The starting design is a 94-residue minibinder that lays its second and third helices against a mostly helical face of small ribosomal subunit protein uS15 from Cyanophyceae.

Target: MALLQERKLEIFSEYQKHPTDTGSSDVQVALLTERVNQLTTHLKLHPKDFSSRRSLLKIIGQRKRLLAYVRNQDRAHYKQLIQSLGVRG

Starting binder: SDEEFKAYLKKKAKKAGFDPNDPKIKKLIDMTVEDFEEDMEIVKKQLGGDEDDDEYEKLIEALEKEYKVLLLEDLLALLEKLAKKGLVKKKKNQ

The predicted pose of the binder on its target:
């Protein structure tokens, strides 16, 4: 189960050229994380906003895939990125 | 309902020319179901709603329905890409 899940993500990484630059990936993950926070706050107040619903779901999948790519390329960098973005505690 | 989503993915994969009984394809379908469950749990926690709130429940139901479609689209796109690289089998008369 866990090996196949990593294999699926590895295949996605091979399939897409972007993002192939780890530094660029840090910026992209940070931007996606900010968008998730904005969209969830917005949806609490405006739950029937169809456009925001769809955007949230796409961004969650995008961020998950991008983080998996970063982990596969450089696990030490991945741990630093996770700490800097979302685990402020 | 996880069985319903799994059956839906199998049916759509079969219509696209992919054998849902192929071990690789079956495992990718299973992972898609697991991704759905994990991702929706994250969404529910981020929204932080009251389960007795009708608007919250309607929002969650809508997000679940919409996300199942997005995950199917991603799965089929992945399968097509893998087939072009010769990593999974696709039937040519479809």

On binder helix 2, D35, E38 and D39 form salt bridges with target K64, while Q46 and L47 rest against target T40. Helix 3 sets L59, L63, Y67 and L70 along target P47, R53, L57 and K58, and its E55 and E66 pair with target K48 and R53, respectively.

Every structure and outcome here is a computed prediction, untested by experiment. Each step applies changes to the best design so far, called the parent.

## Step 1: D35E+E38D+L47F

Binder D35 and E38 both pair with target K64, and L47 touches target T40. The variant scores above the start and becomes the parent.

F47 spreads across target T40, L43, K44 and L56. E35 now pairs with target R65, while D38 only grazes K64. Elsewhere, binder I42 meets target I60, and binder Q46 gains hydrogen bonds to target N37 and T40. The ring plausibly fills a largely nonpolar patch better than leucine, though no change is tested alone.

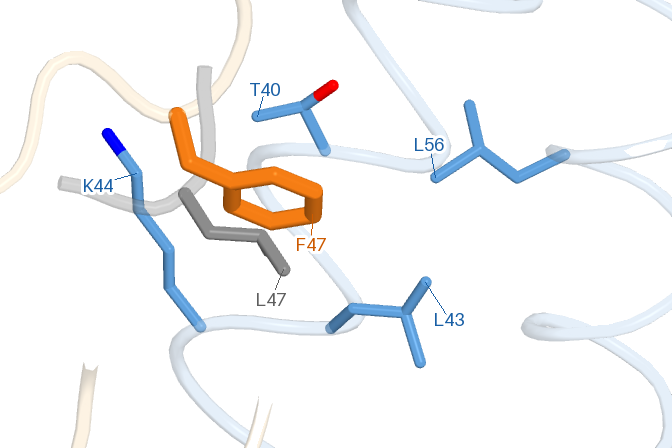
L47F beside target T40, L43, K44 and L56, with the old side chain gray, the new one orange and target residues blue. Here and below, any dashes link polar atoms that lie close in one sampled model; the description keeps to bonds found in a majority of the models.

## Step 2: K45L+A62V+E66P

Binder K45 and A62 only brush target R88 and R53, respectively, and E66 now lies against target L57. This combination ranks far worse and is dropped.

The binder can no longer be placed reliably. Proline is the natural suspect, since it breaks backbone hydrogen bonding within a helix, but the other changes may contribute.

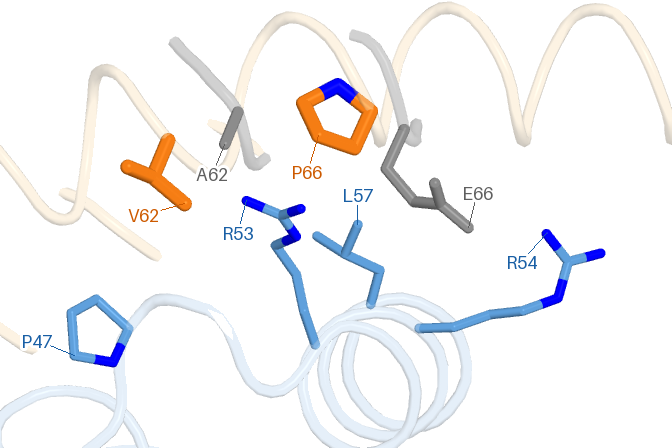
E66P and A62V with target P47, R53, R54 and L57.

## Step 3: I42Y+K45E+F47T

In the parent, I42 contacts target I60, K45 skims target R88, and F47 covers the patch around target L43. The result scores far below the parent.

Its position on the target is too uncertain to read contacts from. Threonine may leave the patch underfilled, and tyrosine may be too bulky beside I60.

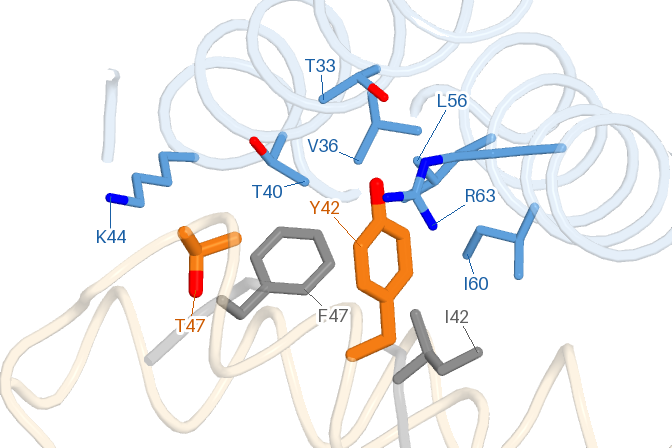
I42Y and F47T with target residues including T40, K44, L56 and I60.

## Step 4: F47L+Y67R+A77E

Binder F47 occupies that same patch, Y67 leans on target L57, and A77 has no consistent partner. Together, the changes are computed to be strongly unfavorable.

No dependable binding arrangement emerges. Losing the phenylalanine ring may matter, but the starting design sits on the target with leucine there, so that is unlikely to be the whole explanation.

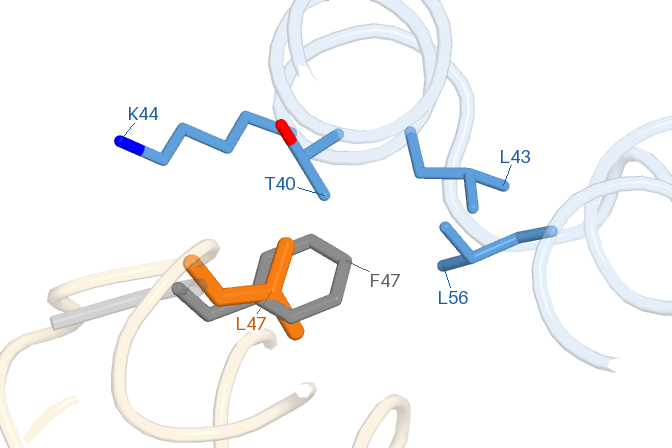
F47L with target T40, L43, K44 and L56.

## Step 5: Y67R+D74E

Binder Y67 rests on target L57, while D74 makes no lasting contact. The pair ranks better, and both changes are carried forward.

R67 still lies against L57, as arginine's long hydrocarbon stem allows. E74 finds no partner, and binder D39 loses its contact with target I60. These contacts do not explain the gain, although it suggests that Y67R alone did not cause the drop in step 4.

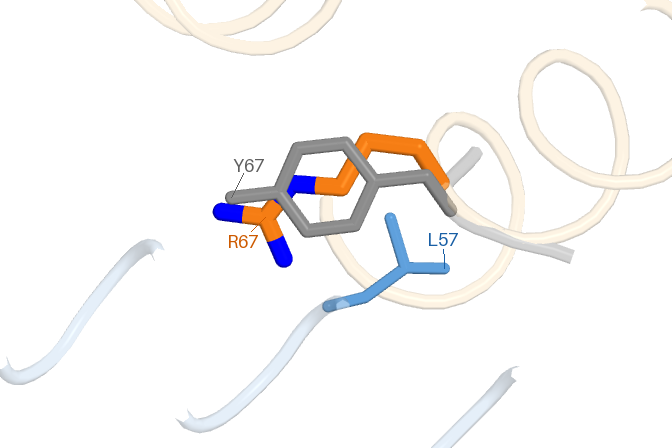
Y67R next to target L57.

## Step 6: E66I

In the new parent, E66 forms a salt bridge with target R54 and touches target L57. With isoleucine, the design is predicted to bind more weakly.

I66 contacts target F50, R53 and L57, but the salt bridge disappears and binder L70 loses touch with L57. A greasy, branched side chain probably suits this arginine-lined spot less well than a flexible polar one.

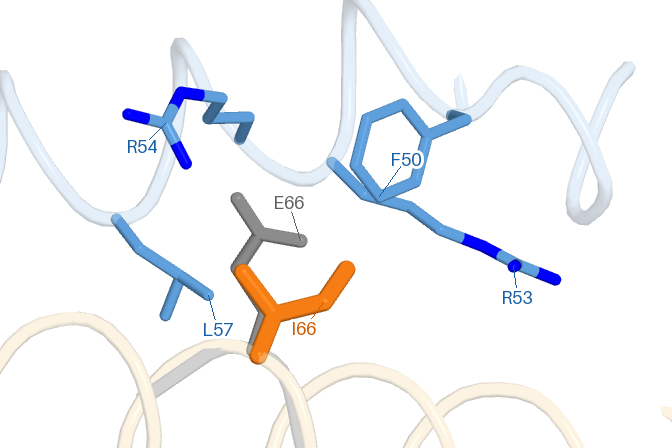
E66I with target F50, R53, R54 and L57, the old binder overlaid on the new pose.

## Step 7: L70M

Binder L70 sits against target L57. The swap is computed to be favorable, and M70 joins the parent.

Methionine keeps that contact and also reaches target R54 and K58. Its longer, unbranched chain likely settles along the hydrocarbon stems of these charged residues, which offer useful nonpolar surface.

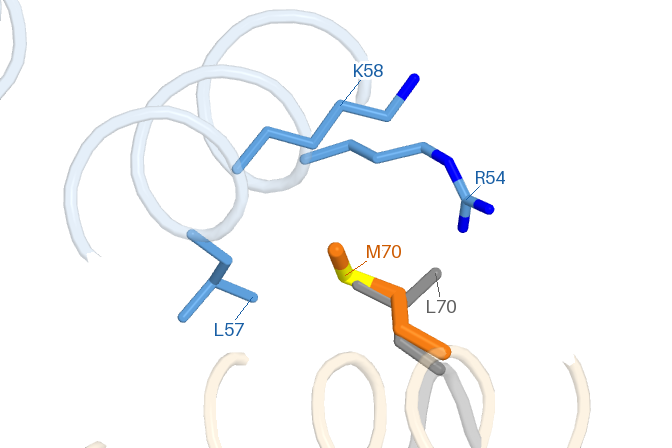
L70M with target R54, L57 and K58.

## Step 8: I42M+E55Q

Binder I42 contacts target I60, and E55 lies at the fringe of target P47. This variant scores below the parent.

M42 touches both I60 and K64 on the target, while Q55 stays marginal. The wider reach brings no net benefit, and this step cannot say which change is responsible.

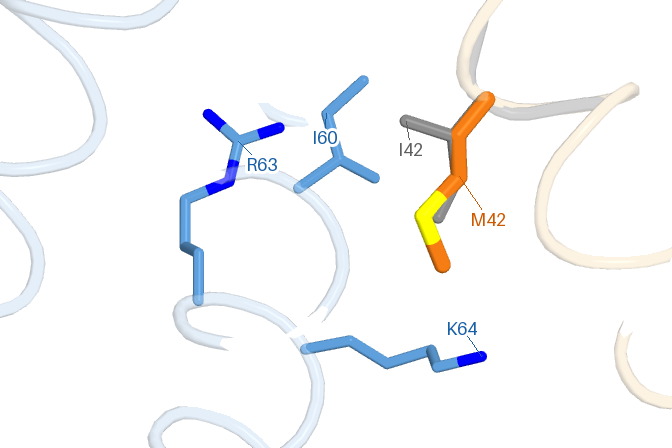
I42M with target I60, R63 and K64.

## Step 9: E35Q+E66K

Binder E35 now only grazes target K64, while E66 pairs with target R54 and rests on L57. The design is predicted to bind much more weakly.

Q35 remains peripheral. K66 keeps the L57 contact but puts a positive charge close to R54, and the parent's salt bridge from binder E73 to R54 is also lost. Repulsion is a likely cause, though E35Q may add to it.

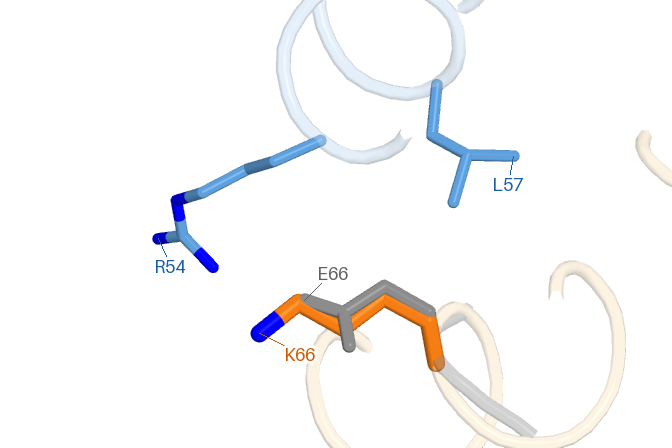
E66K with target R54 and L57.

## Step 10: E41A+I42M+L87I

Of these binder residues, only I42 has a steady partner, target I60. The trio ranks worse than the parent.

M42 again adds target K64, while A41 and I87 stay out of the interface. Suspicion falls on the methionine shared with step 8, but the others could affect the binder's own fold.

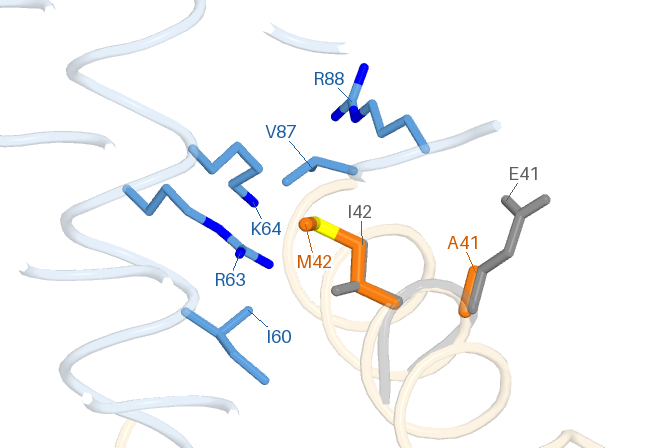
I42M and E41A with target I60, R63, K64, V87 and R88.

## Step 11: E35D+I42M+K91D

Binder E35 brushes target K64, I42 meets target I60, and K91 sits in a loop with no regular target contact. The set is computed to be unfavorable.

D35 gains a salt bridge to K64, M42 stays on I60, and D91 remains unengaged. On helix 3, L59 shifts from target P47 to R53, and M70 and E73 both let go of target R54. Those losses may outweigh the new bridge.

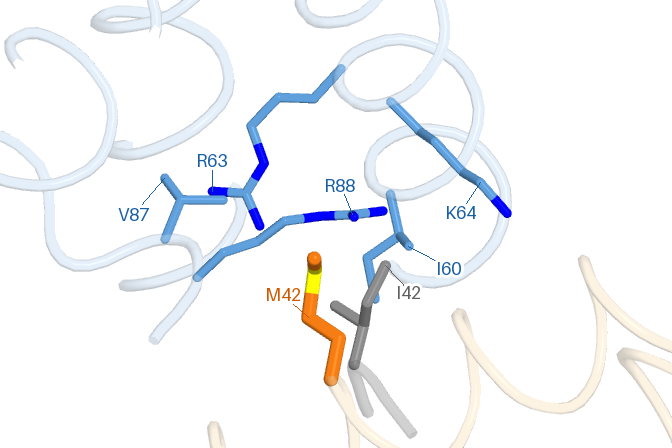
I42M with target I60, R63, K64, V87 and R88.

## Step 12: E55K+E66Q

Binder E55 hardly reaches target P47, whereas E66 bridges to target R54 and contacts L57. The variant scores about level with the parent, which stays in place.

Q66 retains L57, but both it and binder E73 lack a bridge to R54, and K55 has no steady partner. Binder Y56 gains contact with target K44, while binder Q46 loses its packing against target T40. A neutral polar residue seems tolerable at position 66, unless E55K offsets a cost.

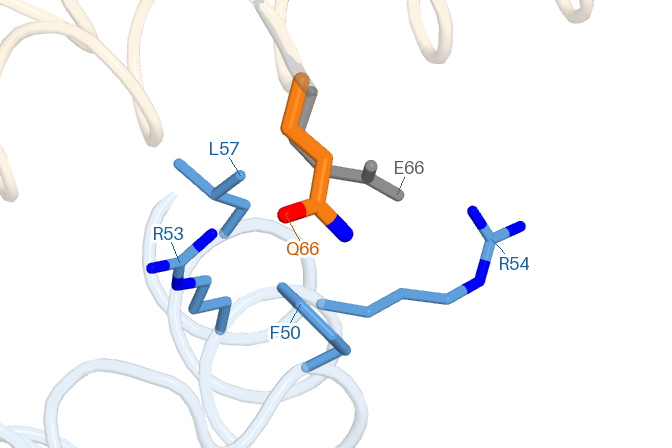
E66Q with target F50, R53, R54 and L57.

## Step 13: I42M

Here binder I42, which lies against target I60, is changed on its own. Methionine ranks worse.

It touches target I60 and K64, so an added contact again fails to help. Compact, branched isoleucine probably fits I60 better, with less flexibility to give up. This change may also account for part of the losses in steps 8, 10 and 11.

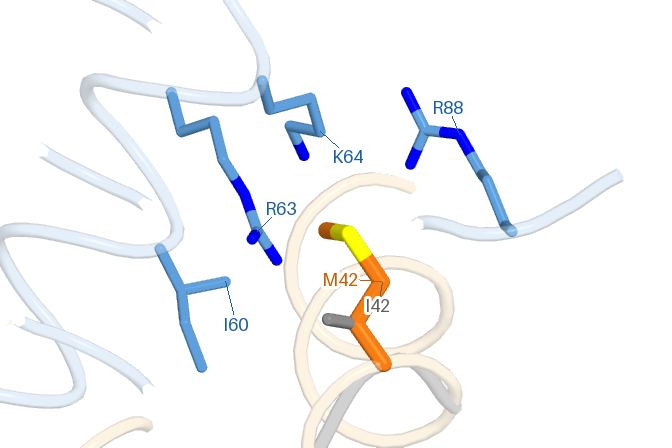
I42M with target I60, R63, K64 and R88.

## Step 14: E35D

Binder E35 makes only glancing contact with target K64. With the side chain one carbon shorter, the design is predicted to bind more weakly.

Yet D35 forms a salt bridge with K64, so the contacts do not account for the result. Gaining a salt bridge does not guarantee a better design.

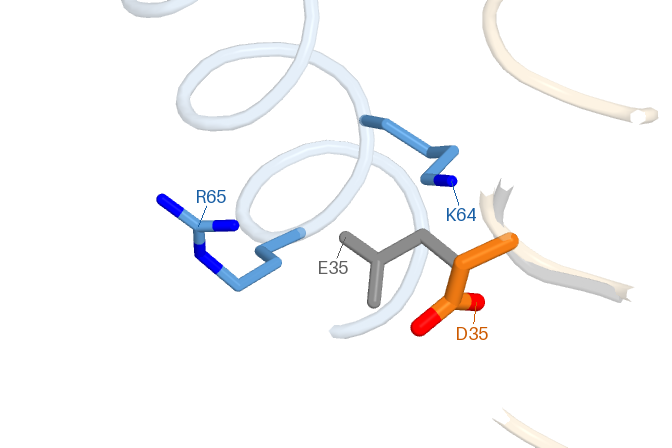
E35D with target K64 and R65.

## Step 15: D39E

Binder D39 holds a salt bridge with target K64. Lengthening it is computed to be roughly neutral, and the change is not kept.

E39 gives up the bridge and rests on target I60. Binder E35 pairs with target R65 and binder D38 settles against K64, but binder R67 comes close to the like-charged R65. The gains and losses may simply cancel.

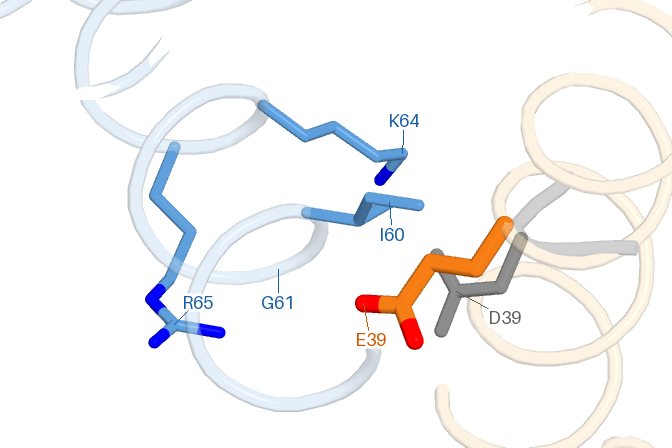
D39E with target I60, G61, K64 and R65.

## Step 16: D39V+L59R+E73K

Binder D39 and E73 pair with target K64 and R54, respectively, and L59 nestles against target L43 and P47. The variant scores far below the parent.

The prediction settles on no trustworthy placement. Removing acids and adding bases probably works against this positively charged face, and arginine may be a poor substitute at a nonpolar contact. The individual effects cannot be separated.

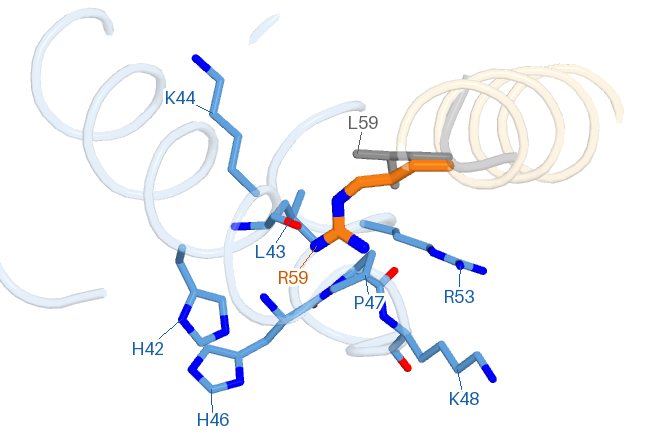
L59R, with the variant overlaid on the parent's pose, near target residues including L43, P47, K48 and R53.

## Step 17: V43W+F47H+A62E

Binder V43 lightly touches target L57 and I60, F47 covers target T40, L43, K44 and L56, and A62 skims target R53. This combination ranks far worse.

W43 contacts target T40, L56 and I60, with a hydrogen bond to T40. H47 meets target N37 and T40, hydrogen bonding to N37, and E62 forms a salt bridge with R53. Helix 2 also gains contacts through D38, D39 and Q46. However, position 47 leaves L43, K44 and L56, and binder D39, I42 and Q46 lose their links to target K64, I60 and V36, respectively. The new contacts appear to displace a better-fitting set.

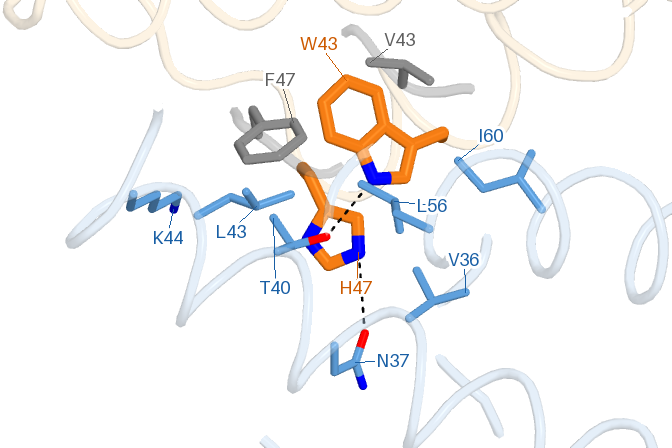
F47H and V43W with target V36, N37, T40, L43, K44, L56 and I60.

## The final design and what the target wants

The best design is the one from step 7, carrying D35E+E38D+L47F+Y67R+L70M+D74E. It ranks far better than the start, and its interface is predicted with confidence.

Final binder: SDEEFKAYLKKKAKKAGFDPNDPKIKKLIDMTVEEFEDDMEIVKKQFGGDEDDDEYEKLIEALEKERKVMLLEELLALLEKLAKKGLVKKKKNQ

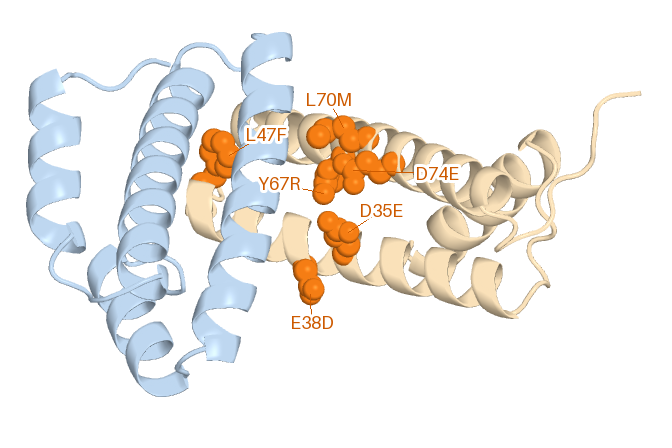
The final complex, with the target pale blue, the binder pale orange and side chains that differ from the start as orange spheres.

The predictions favor nonpolar contacts bordered by acidic residues. On binder helix 2, that means aromatic F47 over target T40, L43, K44 and L56, although this position is never changed alone. Beside it, polar Q46 hydrogen bonds to target N37 and T40, and compact I42 sits on target I60. Binder D39 pairs with target K64, with glutamate scoring about as well, while binder position 35 prefers glutamate to aspartate.

On helix 3, nonpolar L59 covers target L43 and P47, and L63 covers target R53 and L57. The stem of binder R67 also lies on L57, and methionine is favored over leucine at binder position 70, where it spans target R54, L57 and K58. Binder E66 and E73 pair with target R54, though glutamine may serve at 66.

The predictions argue directly against methionine at binder position 42 and isoleucine at 66. Combined changes also caution against proline within helix 3, positive charge near target R54, and replacing the side chains of binder F47 or L59 with polar ones. Extra contacts are not enough on their own, since several designs gain them and still rank worse.